# Designing a minibinder for an Actinomycetes RNA polymerase sigma-70 factor

Target: MPIQGGGLRAALASVNRQPAVAFYLWRKPEGAYLPLTIDVLRVKGGAITEIVTFHDDQFPRLGLPERLPADGTE

Starting binder: SSKFKFDAEDEEDYKDQVGTALISMLPLLAKGYKKQKGKNKKKVEEIKKRLRLRIAMGRVFFEEHIKNEKLKKEFEEIVKEVEELMSQ

A model of the two together, with the target as the first chain:
Amino acid sequence: MPIQGGGLRAALASVNRQPAVAFYLWRKPEGAYLPLTIDVLRVKGGAITEIVTFHDDQFPRLGLPERLPADGTE
Amino acid sequence: SSKFKFDAEDEEDYKDQVGTALISMLPLLAKGYKKQKGKNKKKVEEIKKRLRLRIAMGRVFFEEHIKNEKLKKEFEEIVKEVEELMSQ
């Protein structure tokens, strides 16, 4: 699985009020960035205590976009 | 477009904390690599794959979200150490 150049995107997100980072991978047939994984950062006492990683099939349940467009403008 | 933003007064500090947490996985995986090197070839290759993926993911997150130059430097130093370790 080669991951090089602009093949990845990282979106800052919130899952159940926890900070999270959703990663998307460019898929040539679909012409879009599709879900790869999401890291949810467990915060306790103002510090991050744990990182929980979910697979791409969990994105809809977590309320995350199921794709990002190619331009990626803010 | 605001659905990806955290509602925090110090967003840059928040991003820095997230970045720090993400890269903290690299030393942990590297420790596992060292433990298995020379013992379990299959596990070594699996850990290397995880390290490469985490490096790529970390680079993208830092490029897109981190402005803190000190933290960027720390990330690149850790990546350099891990890549050198994997090349041995």
């Amino acid at each position: 699985m080669p991951i090089q150049g602009g093949g990845l995107r990282a979106a800052l997100a919130s899952v159940n009020r926890q900070p999270a980072v959703a990663f998307y991978l460019w898929r040539k047939p679909e012409g879009a960035y599709l879900p790869l994984t999401i890291d949810v950062l467990r915060v306790k006492g103002g510090a991050i205590t744990e990182i929980v990683t979910f697979h791409d099939d969990q994105f809809p349940r977590l309320g995350l976009p199921e794709r990002l467009p190619a331009d990626g403008t803010e | 477009s605001s659905k990806f933003k955290f509602d925090a007064e110090d967003e840059e500090d928040y991003k820095d904390q997230v970045g720090t947490a993400l890269i903290s996985m690299l030393p942990l995986l590297a420790k596992g690599y060292k433990k298995q090197k020379g013992k379990n070839k299959k596990k070594v290759e699996e850990i290397k794959k995880r390290l490469r993926l985490r490096i790529a993911m970390g680079r993208v997150f830092f490029e897109e979200h981190i402005k803190n130059e000190k933290l960027k430097k720390e990330f690149e130093e850790i990546v350099k150490e891990v890549e050198e370790l994997m090349s041995q």

All structures and binding effects described here were computed rather than measured.

## S2->Y/L22->Y/M57->K

The first candidate, S2->Y/L22->Y/M57->K, was predicted to boost binding. On the binder's second helix, M57 had rested against the target's F23. Lysine kept that contact while adding a hydrogen bond to target T37 and a salt bridge to target D39, which binder R54 relinquished along with its bond to T53. On the first helix, Y22 hydrogen-bonded to the same D39 and reached target I51, while Y2, in the opening loop, met target P65.

Lysine and tyrosine both offer a greasy body with a polar tip, which plausibly suits a patch where an acid sits among hydrophobic residues. All three mutations went forward in the new incumbent.

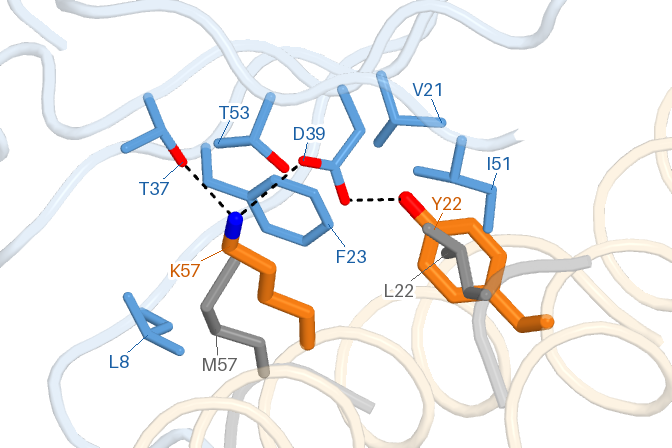
M57->K and L22->Y near target F23, T37, D39 and I51, with old side chains in gray, new ones in orange and target residues in blue. Here and below, any dashes link polar atoms that lie close in one sampled model; some don't hold up in repeat predictions, and the text doesn't count them.

## F4->L/K15->V/R54->L/E63->T

Computed binding fell sharply with F4->L/K15->V/R54->L/E63->T. Binder F4 and K15 had both leaned on target L12, and their shorter replacements only grazed it. L54 likewise all but lost arginine's contact with target I51, while position 63 stayed off the interface. Making a side chain more hydrophobic may achieve little if it no longer reaches its partner.

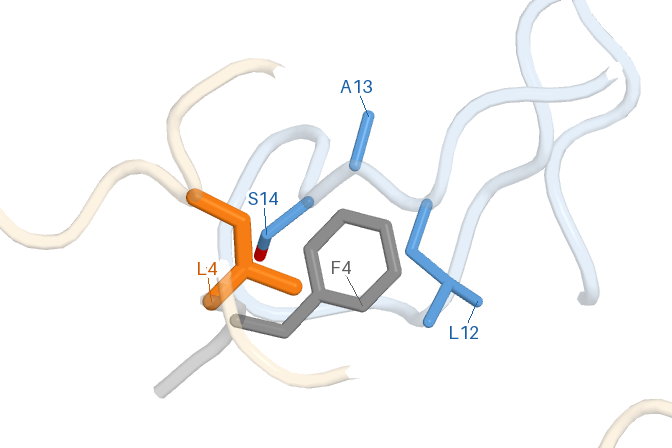
F4->L beside target L12, A13 and S14, with the old binder laid onto the new pose.

## F4->M/M25->Q/F61->M/H65->Y

The combination F4->M/M25->Q/F61->M/H65->Y ranked worse than the incumbent. Binder F61 had spanned target A10, L12 and V21, whereas methionine lay against V21 and F23. M4 also left L12, moving to target P19. There were gains: Q25 hydrogen-bonded to the backbone of target T49, and Y65 added contact with A10 and L12. These may not have repaid the loss of two phenylalanines around L12.

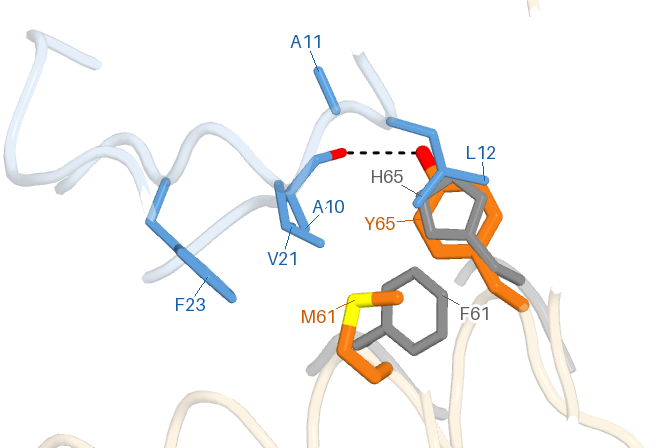
F61->M and H65->Y among target A10, L12, V21 and F23.

## Y2->K/V18->I/A21->D/K57->M

Predicted affinity was lower for Y2->K/V18->I/A21->D/K57->M. Restoring methionine at binder position 57 removed its polar bonds to target T37 and D39, though binder R54 resumed its salt bridge. D21 put a charge against target I48 and I51, probably an uncomfortable setting for an acid. I18 added a contact with target V21, but K2 let go of target P65.

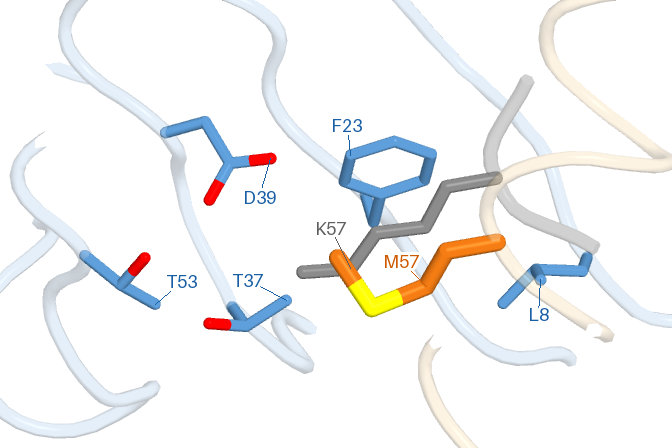
K57->M beside target F23, T37 and D39.

## F4->L/A21->R

With F4->L/A21->R, computed binding went down steeply, and the binder could not be placed reliably. In the incumbent, A21 on the first helix nestled against target L41 and I48. A long, charged arginine would plausibly crowd that hydrophobic spot, although F4->L, shared with an earlier poor candidate, may also have contributed.

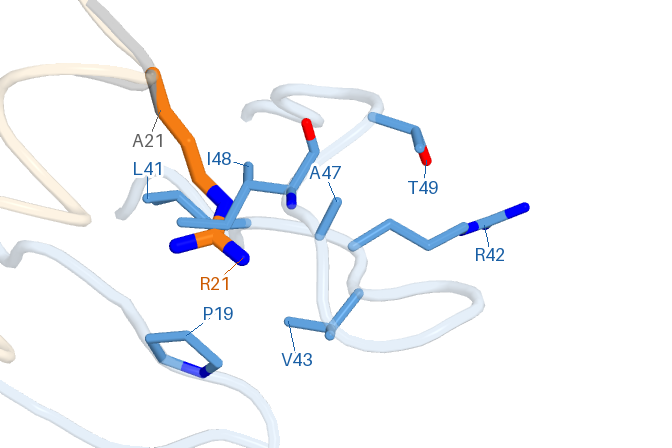
A21->R near target L41, V43 and I48, with the variant laid onto the earlier design's pose.

## F4->Y/K15->I/K57->Y

F4->Y/K15->I/K57->Y ranked far worse. Binder Y57 touched target L8 and F23 and kept the hydrogen bond to T37, but a neutral ring could not form the salt bridge to D39, which passed to binder R54. Y4 moved from target L12 and A13 to P19, while I15 stayed on L12. The missing charge at 57 was one possible cause.

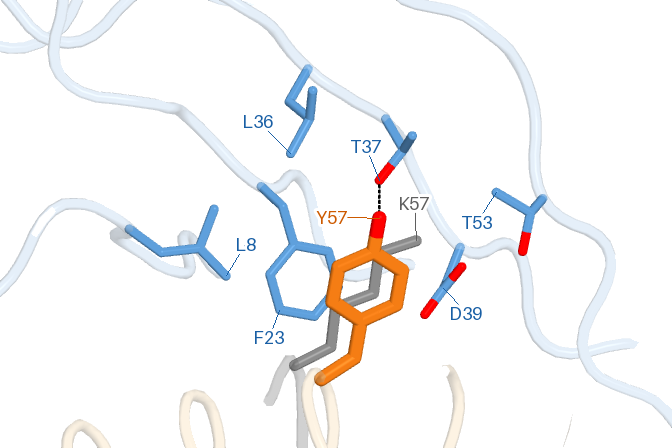
K57->Y near target L8, F23, T37 and D39.

## Q17->Y/R54->D/V60->F/E64->S

The mutations Q17->Y/R54->D/V60->F/E64->S were predicted to diminish binding greatly, and no dependable complex emerged. Binder V60 had fitted against the target's G5, L8, R9 and A10, where phenylalanine may have been too bulky. Serine was likely too short to replace E64's bonds to R9 and A10, and D54 brought an acid near target D39. Q17 had only brushed target I48.

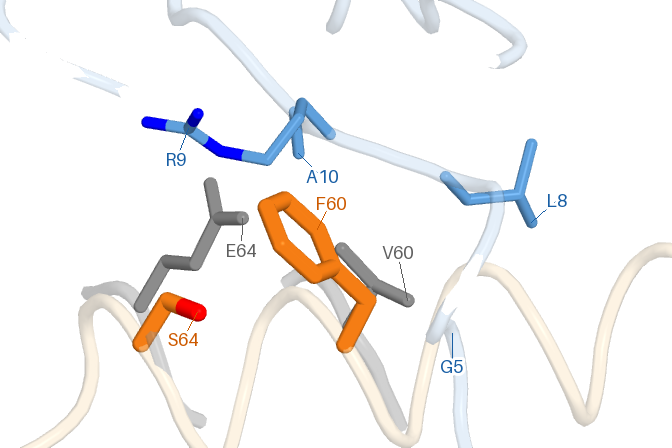
V60->F and E64->S by target G5, L8, R9 and A10, with the variant laid onto the earlier design's pose.

## R54->H/A56->Q/K57->R

Predicted affinity was much lower after R54->H/A56->Q/K57->R. Binder R57 retained the contacts with target F23 and T37, yet made no salt bridge to D39 despite its positive charge. H54 still touched target I51, and Q56 settled against L8. With neither 54 nor 57 pairing with D39, the result suggested that the placement of a charge matters as well as its sign.

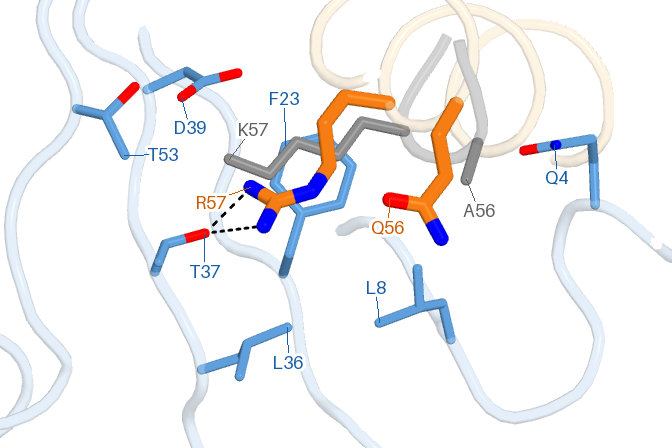
K57->R and A56->Q near target L8, F23, T37 and D39.

## E64->Q/H65->F

Computed binding went up with E64->Q/H65->F, at the end of the binder's second helix. Both old residues had hydrogen-bonded to the backbone of target A10. Q64 kept its bond but gave up the salt bridge to target R9, while F65 traded histidine's bond for hydrophobic contact with A10 and L12.

Covering this nonpolar stretch of strand may have been worth more than the lost polar interactions, though neither mutation was tested alone. The pair joined the incumbent.

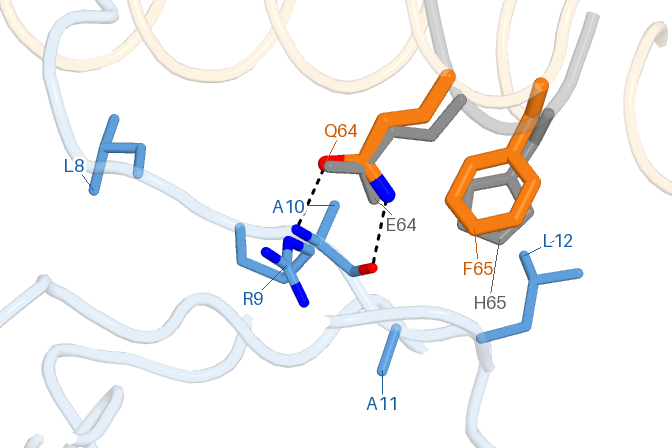
E64->Q and H65->F along target R9, A10 and L12.

## F6->W/Y14->L/V60->D

The next candidate, F6->W/Y14->L/V60->D, ranked worse. Binder Y14 had touched target L12 and P19 and bonded to the backbone of A13. Leucine did none of this, but W6 took over those roles, leaving target V43 and I48 behind. D60 gained a hydrogen bond to target A10's backbone, yet placed a charge beside L8, which may have cost more than the bond returned.

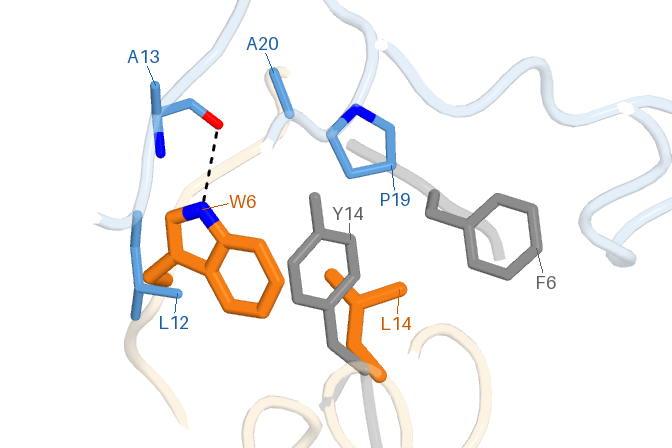
F6->W and Y14->L near target L12, A13 and P19, with the old binder laid onto the new pose.

## F6->E/Y14->H

F6->E/Y14->H left predicted affinity essentially unchanged. Binder E6 abandoned phenylalanine's contacts with target P19, V43 and I48, and H14 retained only P19. The contacts did not explain why so much could go at so little cost, but this edge of the interface seemed tolerant. The incumbent stayed.

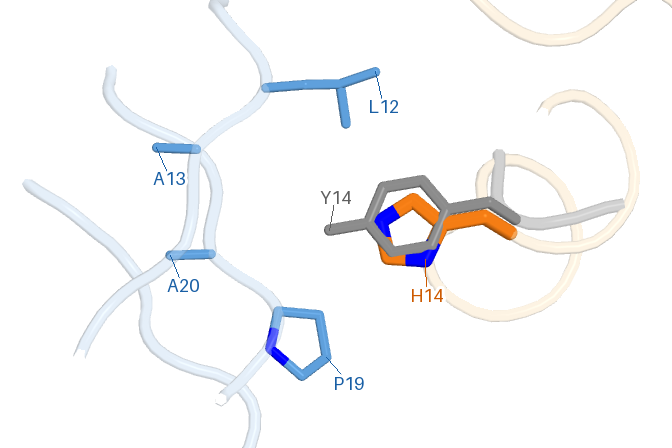
Y14->H beside target L12, A13 and P19.

## A21->S/A56->Q/K57->M

Computed binding dropped with A21->S/A56->Q/K57->M. Methionine at binder position 57 again held target F23 without bonding to T37 or D39, and again binder R54 stepped in, apparently without making up the difference. The more polar S21 kept target I48 but lost L41. Q56, like the alanine before it, only skimmed the target's N-terminal region.

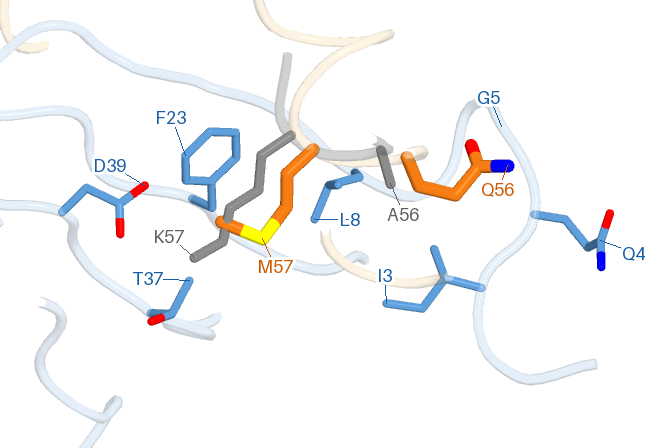
K57->M and A56->Q near target Q4, L8, F23, T37 and D39.

## F4->W/M25->A/F61->Q/F65->L

F4->W/M25->A/F61->Q/F65->L ranked far below the incumbent, and the binder shifted on the target. W4 and Q61 both left target L12, and the shortened A25 lost target T49. L65 still reached A10 and L12, though with a smaller side chain. Thinning several hydrophobic contacts at once probably loosened the fit.

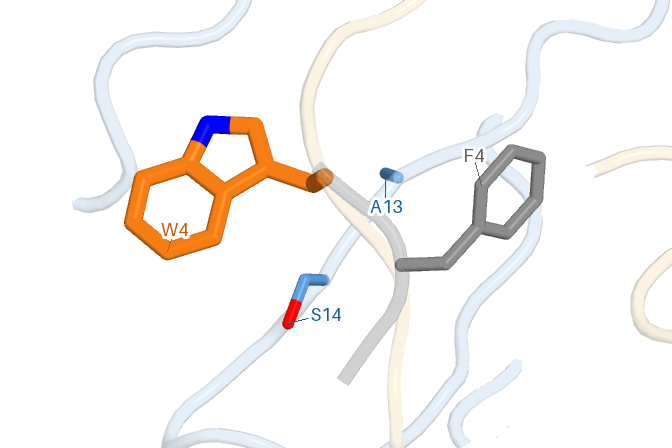
F4->W by target A13 and S14, with the old binder laid onto the new pose.

## R54->M/K57->E

A large fall in predicted affinity followed R54->M/K57->E, and the model found no trustworthy arrangement for the complex. Binder K57 had paired with target D39, so glutamate there would be expected to repel it. Removing R54, which had lain against target I51, also eliminated the arginine that had taken over this salt bridge in other candidates.

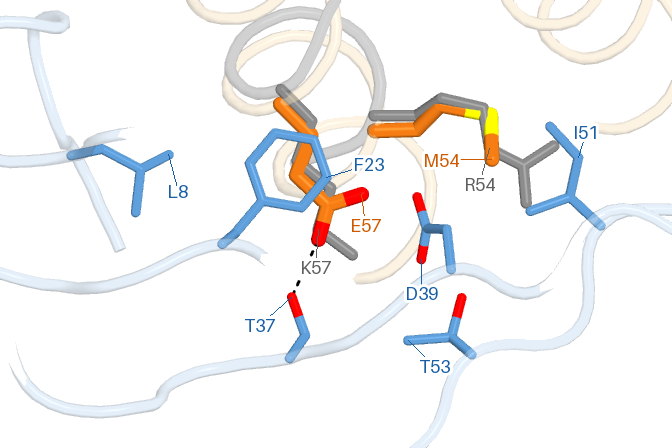
K57->E and R54->M near target F23, T37, D39 and I51.

## Y2->K/K57->Y/F61->L/F65->M

Y2->K/K57->Y/F61->L/F65->M was predicted to diminish binding substantially. Binder Y57 once more kept the bond to target T37 while ceding the D39 salt bridge to R54. L61 slid from target L12 toward F23, M65 lay along A10 to L12, and K2 lost what had been only faint contacts. Losing the lysine together with two aromatic rings may have been too much.

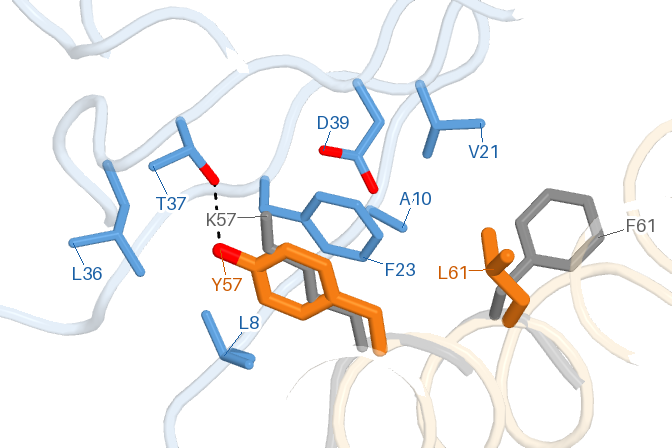
K57->Y and F61->L among target V21, F23, T37 and D39.

## F4->P/R52->E/L71->V/E84->A

Predicted affinity was higher with F4->P/R52->E/L71->V/E84->A, although none of the new side chains made lasting contact with the target. P4 gave up phenylalanine's hold on target L12, and binder F6 and E11 moved onto that residue, with F6 also reaching A13. Binder F61 lost touch with L12.

Proline may have reshaped the opening loop, or the changes in the second and third helices may have favored the binder's own fold. The contacts could not settle this. All four mutations entered the incumbent.

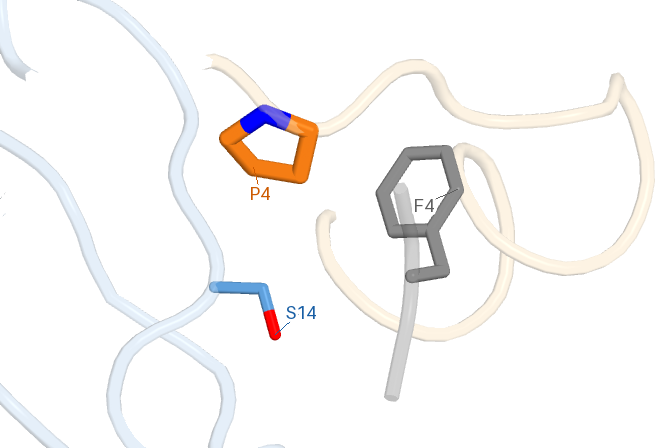
F4->P near target S14, with the old binder laid onto the new pose.

## A8->Y/E63->D

The pair A8->Y/E63->D ranked worse. Neither binder position had been in steady contact, and Y8 only brushed target R17 and P19. Binder Y14, however, exchanged its contacts with target S14 and Q18 for backbone hydrogen bonds to A13 and A20. That rearrangement, or aspartate's weaker preference for helices, might have been responsible.

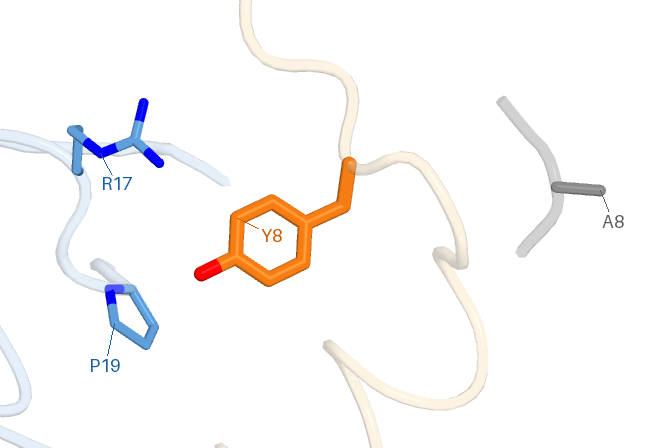
A8->Y by target R17 and P19, with the old binder laid onto the new pose.

## Y14->F/F65->K

Computed binding went down markedly with Y14->F/F65->K. Lacking a hydroxyl, binder F14 lost the hydrogen bond to target S14 and lay against L12 and P19, while binder F6 and E11 left L12. K65 hardly engaged the strand that phenylalanine had covered from A10 to L12. Since position 14 had tolerated histidine earlier, a charge on this hydrophobic patch was the likelier culprit.

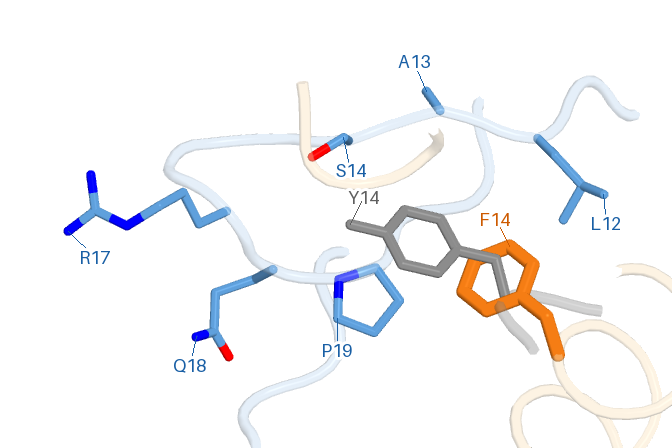
Y14->F among target L12, S14, Q18 and P19.

## Y14->F/A21->V/M25->Y/Q64->M

Y14->F/A21->V/M25->Y/Q64->M gave much lower predicted affinity. Binder F14 again lost the bond to target S14, and M64 could not reproduce glutamine's bond to the A10 backbone. V21 lost target L41, while Y25 bonded to the backbone of T49 but surrendered methionine's contact along T49 to I51. The larger residues at 21 and 25 may have spoiled the first helix's fit.

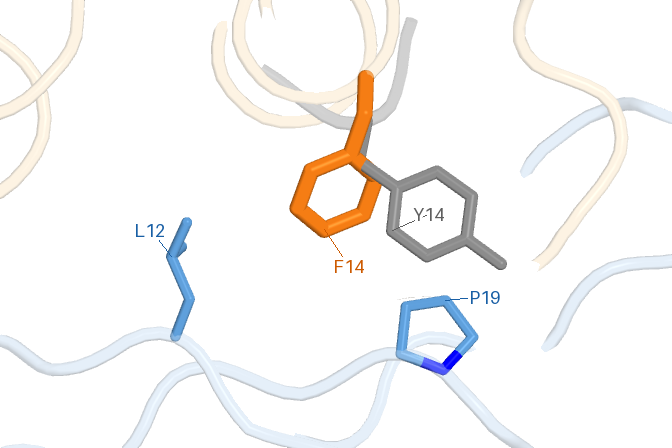
Y14->F near target L12 and P19, with the old binder laid onto the new pose.

## The final design

The best design combined S2->Y/L22->Y/M57->K, E64->Q/H65->F and F4->P/R52->E/L71->V/E84->A. It ranked far better than the starting binder, with a confidently predicted interface.

Final binder: SYKPKFDAEDEEDYKDQVGTAYISMLPLLAKGYKKQKGKNKKKVEEIKKRLELRIAKGRVFFEQFIKNEKVKKEFEEIVKEVEALMSQ

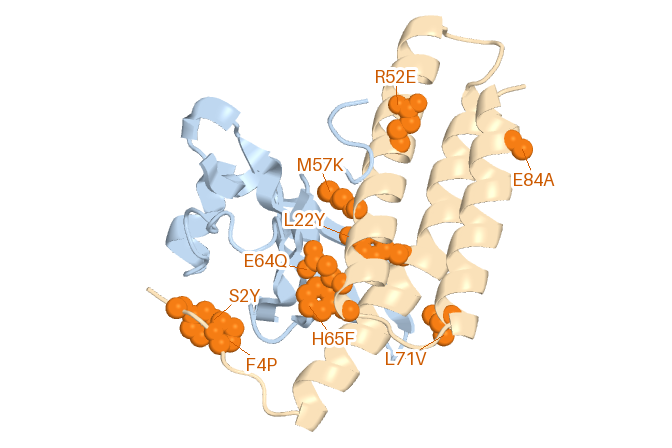
The final complex, with the target in pale blue, the binder in pale orange and side chains that differ from the start as orange spheres.

## What this target wants

The predictions favor two helices laid across the target's largely hydrophobic strands, with a polar anchor at target D39. Binder K57 supplied that anchor, bonding to T37 and D39 while resting on F23, with Y22 also bonding to D39. Every candidate that replaced the lysine ranked worse, even with arginine.

On the second helix, the predictions favor a compact hydrophobic V60 by target L8, phenylalanine at 61 against V21, and another at 65 over A10 to L12. Position 64 suits a side chain that can hydrogen-bond to A10's backbone, and its salt bridge to R9 appeared dispensable. On the first helix, they favor V18 and a small A21 against target L41, with a flexible M25 along T49 to I51. The opening loop and Y14 made adaptable contacts around target L12 to P19, and seemed less strictly constrained.

Changes to avoid, on these predictions, include an acid facing D39, charge or extra bulk at 21 and 60, lysine at 65, and loss of the ring at 61. Because mutations always came in groups, each of these single-position preferences remains an inference.